Client: The target is a cupin domain-containing protein from Actinomycetes.

Target sequence: MSMSTVYFSPGARTYWHRHELGQLLTITSGEGLVVSRDGAIARVRAGDMVWTSPGEEHWHGACSDTFLVHNSATIGATEWLEEVDGEDYERASLRQQG

Starting minibinder: SKSWKLEVKPTKFPVIATLTITDEGKGEKEEFIFYFNKEKFSPERLKELIKEIKKLGDELVSQ

Computed backbone of the complex, before any changes:
């Protein structure tokens, strides 16, 4: 298990990726998006916790108008996949408005 | 004693800076990872932000 503190500037996000045995995100500040390849989208803010299941392909990052800070507890190896392009990012952001 | 190191990966979209603090007396490491959106930051602004991260490294090891 590895632990880190992660900061995202507005609009910044990870690549698509998956964790061999899962990852816990604990949101400490700001607002962000956690998006699964299966289509699930969650808007998160300080105080939220998100569990990503073993093998689940996802990305996460800050909303377009705020930063995001979270702690990560990652179990097992991480496989980094493709970049999240602007169209995919904007699509996820629009689904969370309203 | 504590020390720090900084790795910067200027990838295609996010710039990723990883600040690692090592406490050699306790055998402990802490990582602080920063993702910056290149579209929102000039190269000059990114350099300024990297300098601020180095200052944070200095402050954390001096505690």
């Amino acid at each position: 298990m590895s632990m880190s503190t992660v900061y995202f500037s507005p609009g910044a996000r990870t690549y698509w990726h998956r964790h061999e045995l899962g990852q816990l995100l604990t949101i400490t500040s700001g607002e962000g998006l956690v998006v699964s390849r299966d289509g699930a989208i969650a808007r998160v803010r300080a105080g939220d916790m998100v569990w990503t299941s073993p093998g689940e392909e996802h990305w996460h990052g800050a909303c377009s108008d705020t930063f995001l800070v979270h702690n990560s507890a990652t179990i097992g190896a991480t496989e980094w996949l493709e970049e999240v392009d602007g169209e995919d990012y904007e699509r996820a952001s629009l689904r969370q408005q309203g | 004693s504590k020390s720090w190191k900084l790795e910067v990966k200027p990838t295609k979209f996010p710039v990723i800076a990883t600040l690692t603090i090592t406490d050699e007396g306790k055998g402990e490491k802490e990582e602080f990872i920063f993702y910056f959106n290149k579209e929102k930051f000039s190269p000059e602004r990114l350099k300024e932000l990297i300098k601020e991260i180095k200052k944070l490294g200095d402050e954390l090891v001096s505690q």

Consultant: All structures and effects on binding discussed here are computed predictions, not measurements.

Client: The binder's Asn37 packs against the target's Gly11 and Ala12 and hydrogen-bonds to Ser9 and the Pro10 backbone. Is Asn37Val likely to harm binding?

Consultant: No, it is likely neutral. Valine gives up the Pro10 bond but keeps the packing and the backbone bond to Ser9, so the amide seems dispensable.

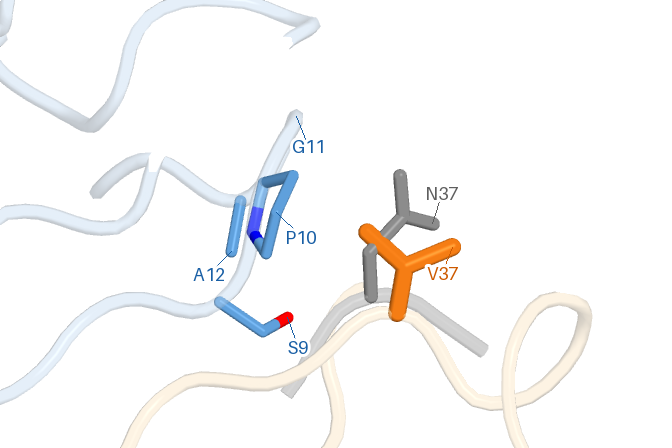
Asn37Val beside target Ser9 to Ala12, with the old side chain gray, the new one orange and target residues blue. These views use one predicted model apiece and draw its polar contacts as dashes; the text follows the consensus of the predictions, so the two can differ.

Client: Binder Phe13, in a loop, rests on target Arg13. What would Phe13Tyr do?

Consultant: Binding is predicted to be unaltered. The ring rests on target Glu83 instead, apparently an even trade.

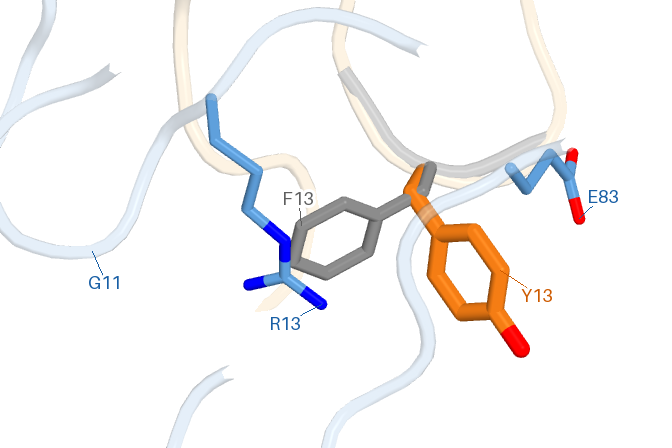
Phe13Tyr with target Gly11, Arg13 and Glu83.

Client: Glu31, in the binder's third strand, pairs backbone to backbone with target Thr5. Is Glu31Gln likely to make the binder stickier?

Consultant: No, likely unchanged. The pairing persists, and it needs no side-chain charge.

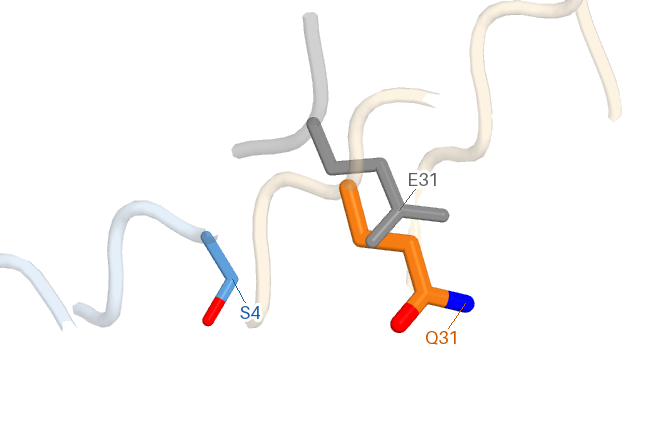
Glu31Gln with target Ser4.

Client: Would Phe13Lys, replacing the ring that lies on target Arg13, tighten or loosen the grip?

Consultant: Neither, likely. Lysine puts a positive charge near that arginine without evident cost, suggesting the ring contributes little.

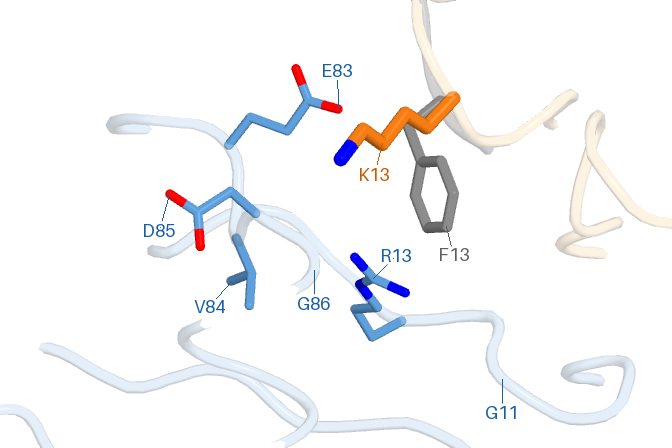
Phe13Lys with target Gly11, Arg13 and Glu83 to Gly86.

Client: Binder Phe32, in the third strand, touches target Thr5. Would Phe32His lose grip?

Consultant: No, its grip is predicted to tighten. Histidine packs against target Tyr7 and hydrogen-bonds to it, so a ring with polar atoms probably suits that partner. Binder Glu31 also gains packing and a hydrogen bond with target Ser4, while binder Phe36 leaves Tyr7. His32 joins the parent sequence.

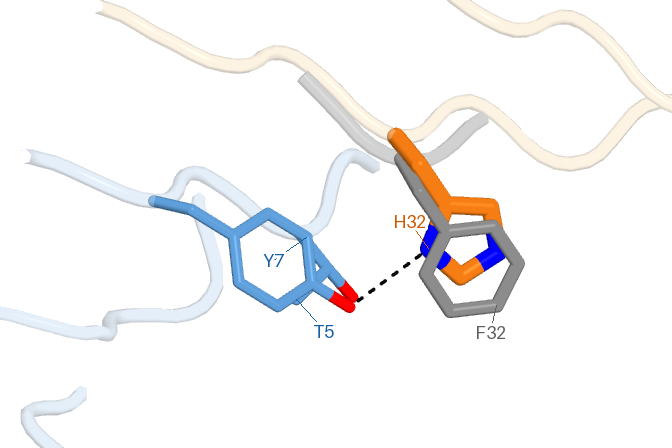
Phe32His with target Thr5 and Tyr7.

Client: Binder Phe34 also lies against target Tyr7. Is Phe34Leu likely to be harmful?

Consultant: Yes, likely harmful. Leucine still reaches Tyr7, but a broad aromatic face may fit the tyrosine better. Phe34 stays.

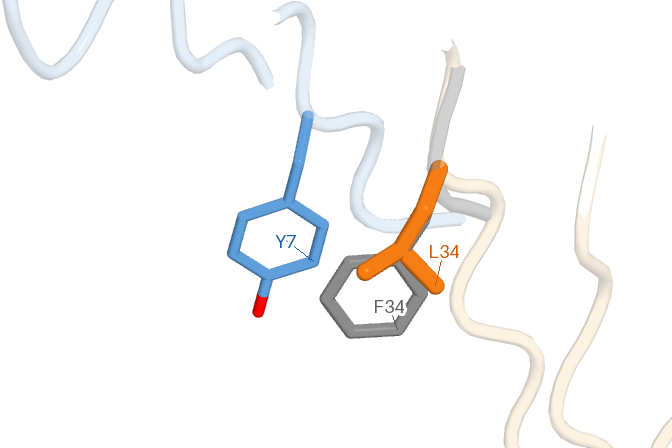
Phe34Leu with target Tyr7.

Client: With His32 present, binder Phe13 still rests on target Arg13. What does Phe13Tyr do here?

Consultant: Predicted binding is unaltered. Tyrosine touches target Arg13, Glu83 and Asp85, yet this wider contact brings no evident gain.

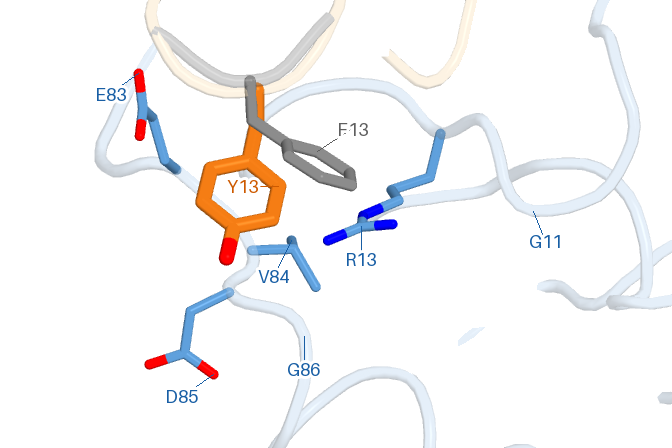
Phe13Tyr with target Gly11, Arg13 and Glu83 to Gly86.

Client: Phe41, in a binder loop, leans on target Ser9. Is Phe41Leu likely to be stickier?

Consultant: No, likely unchanged. Leucine makes no consistent contact with the target, so the Ser9 contact appears to matter little.

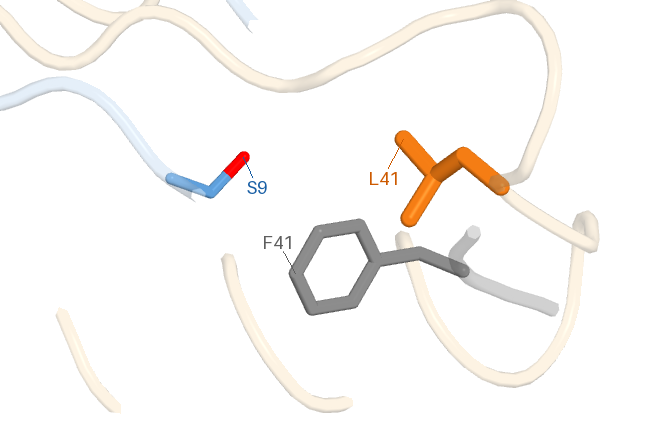
Phe41Leu with target Ser9.

Client: Binder Phe36 only grazes target Ser9 and Ala12. Would Phe36Trp tighten or loosen the grip?

Consultant: Probably neither. The larger ring remains just as peripheral. Binder Glu39 gains a salt bridge to target Arg13, but binder Phe13 leaves that arginine and Glu31 leaves target Ser4, so the shifts may cancel.

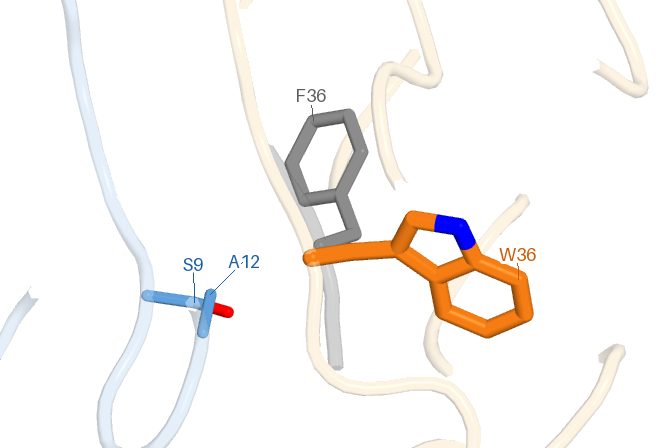
Phe36Trp with target Ser9 and Ala12.

Client: Pro14, in the binder's second strand, packs against target Tyr15. Would Pro14Glu lose grip?

Consultant: No, the predicted grip tightens greatly. Glutamate touches target Ala12 and hydrogen-bonds to the Arg13 backbone, despite the like charge of target Glu83 nearby. Binder Thr11 gains a hydrogen bond to Glu83, Phe13 moves from target Arg13 to Asp85, and Asn37 bonds to the target's Gly11 backbone, though Glu31 loses its Ser4 bond. Removing proline's constraint may let the neighboring loop settle, so the gain need not come from glutamate itself. Glu14 enters the parent sequence.

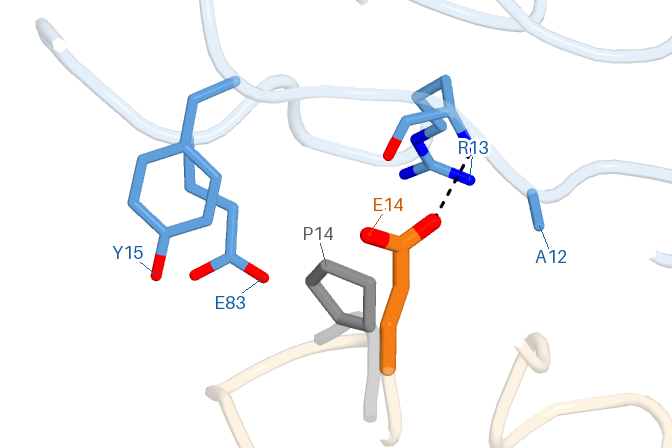
Pro14Glu with target Ala12, Arg13, Tyr15 and Glu83.

Client: Binder His32 packs on and hydrogen-bonds to target Tyr7. Is His32Leu likely to be harmful?

Consultant: Yes, likely harmful. Leucine loses both interactions and only brushes target Thr5, and binder Phe36 returning to Tyr7 does not compensate. Neither phenylalanine nor leucine can form histidine's side-chain hydrogen bond, which may explain why both trail it.

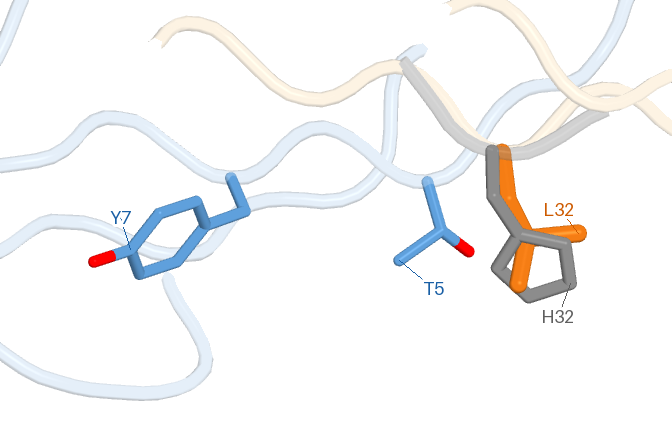
His32Leu with target Thr5 and Tyr7.

Client: Binder Asn37 now bonds to target Ser9 and the Gly11 backbone, and packs on Gly11 and Ala12. What is the consequence of Asn37Leu?

Consultant: Enhanced binding is predicted. Leucine keeps the Ser9 backbone bond and the packing but drops the Gly11 bond. Binder Glu14 also leaves target Ala12, and binder Lys40 leaves target Pro10. The contacts alone don't explain the gain, though leucine may cover these small loop residues better. Leu37 is carried forward.

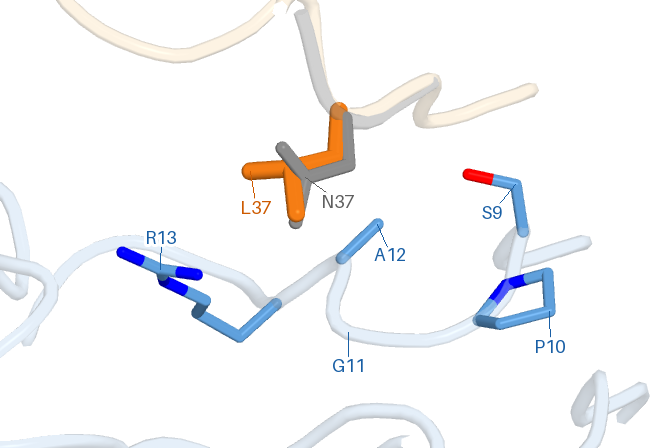
Asn37Leu with target Ser9 to Arg13.

Client: Binder Phe13 now packs on target Glu83 and Asp85, and its backbone bonds to Glu83. Is Phe13Pro likely to be stickier?

Consultant: No, likely far less sticky. Proline still touches Glu83, but the backbone bond and Asp85 contact vanish. Binder Thr11 and Lys12 lose their Glu83 bonds too, and Thr11 leaves target Tyr15. Proline is rigid and has no backbone NH, so it probably disrupts the whole loop's fit.

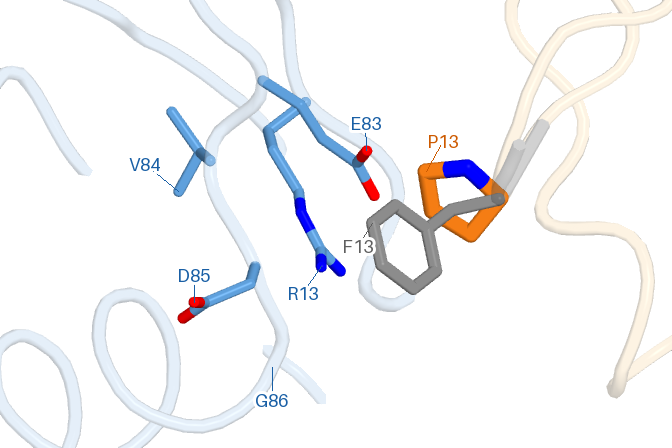
Phe13Pro with target Arg13 and Glu83 to Gly86.

Client: Binder Tyr35 pairs its backbone with target Tyr7 and Ser9 and packs against Val6, Phe8, Arg13 and Thr14. Would Tyr35Ile tighten or loosen the grip?

Consultant: Loosen it greatly, by prediction. The variant has no reliably modelled placement on the target, so its contacts are unknown. The large ring probably anchors the strand across a surface that isoleucine cannot span.

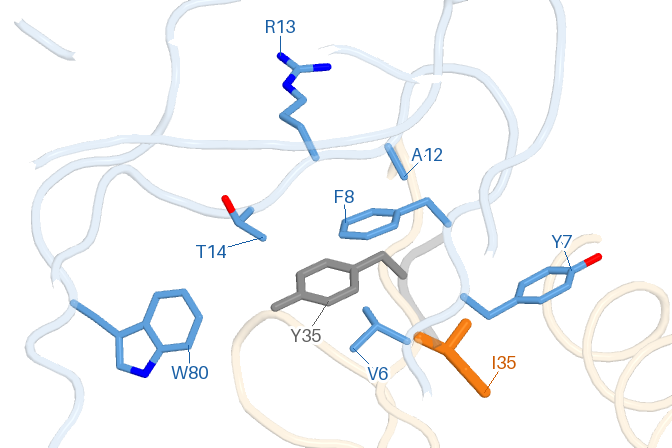
Tyr35Ile with target Val6 to Phe8, Ala12 to Thr14 and Trp80.

Client: Would Phe13Asn lose grip, given that binder Phe13 lies on target Glu83 and Asp85?

Consultant: No, its predicted grip stays about the same. Asparagine leaves Asp85 but keeps the backbone bond to Glu83 and adds a side-chain bond there, while binder Lys12 gains a salt bridge to Asp85. The backbone seems to matter more here than the ring.

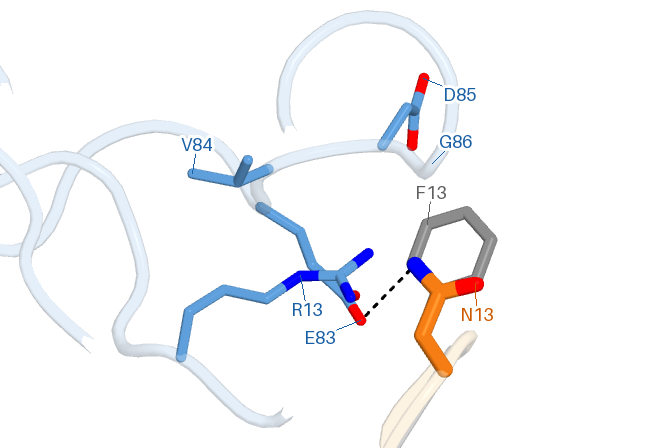
Phe13Asn with target Arg13 and Glu83 to Gly86.

Client: Binder Leu37 covers target Gly11 and Ala12, with a backbone bond to Ser9. Is Leu37Val likely to be harmful?

Consultant: Yes, likely harmful. Valine keeps the same partners, and binder Lys40 even gains a bond to the target's Pro10 backbone. Since valine only matched asparagine in the starting sequence, leucine's advantage may lie in being both hydrophobic and longer.

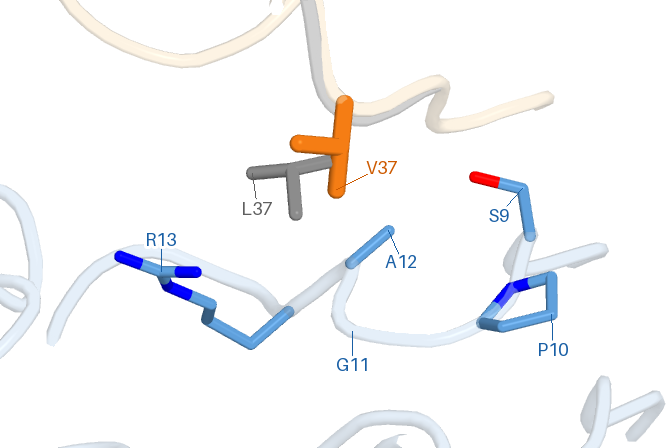
Leu37Val with target Ser9 to Arg13.

Client: Binder Ile33 pairs its backbone with target Thr5 and Tyr7 and packs against Val6. What follows from Ile33Val?

Consultant: Predicted binding is unaltered. Valine also suits a strand and preserves these contacts, so the extra methyl group seems unnecessary. The parent sequence keeps Ile33.

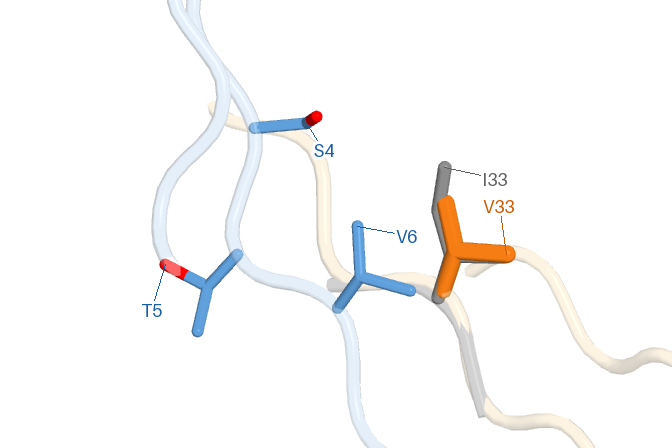
Ile33Val with target Ser4, Thr5 and Val6.

Client: Which design comes out best overall?

Consultant: The one combining Pro14Glu, Phe32His and Asn37Leu. It has a confidently modelled interface and is predicted to bind far better than the starting minibinder.

Final sequence: SKSWKLEVKPTKFEVIATLTITDEGKGEKEEHIFYFLKEKFSPERLKELIKEIKKLGDELVSQ

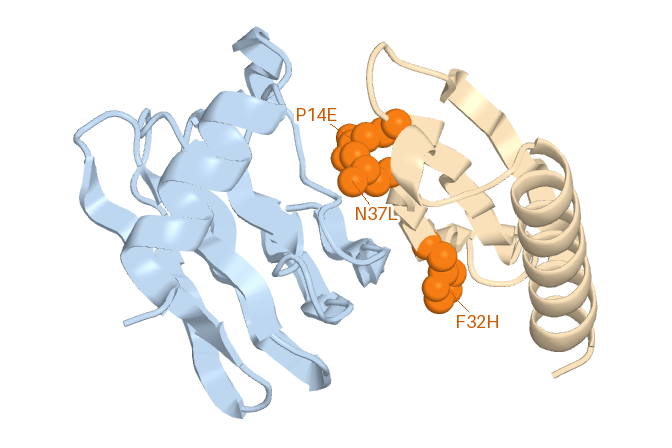
The whole final complex, with the target pale blue, the binder pale orange and side chains that differ from the start as orange spheres.

Client: What does this target want from a binder?

Consultant: The predictions favor a strand that pairs its backbone with target Thr5, Tyr7 and Ser9. Along that binder strand, they favor a large aromatic at 35 over target Val6 and Phe8, histidine at 32 and phenylalanine at 34 against Tyr7, and leucine at 37 over Gly11 and Ala12. Either isoleucine or valine serves at 33.

They also favor a binder loop, residues 11 to 13, that hydrogen-bonds to target Glu83, followed by glutamate at 14. Binder position 13 accepts aromatic or polar side chains, and the mutations tried at 31, 36 and 41 make little difference. The predictions argue against proline at 13 or 14, an aliphatic replacement for the ring at 32, 34 or 35, and shortening Leu37 to valine.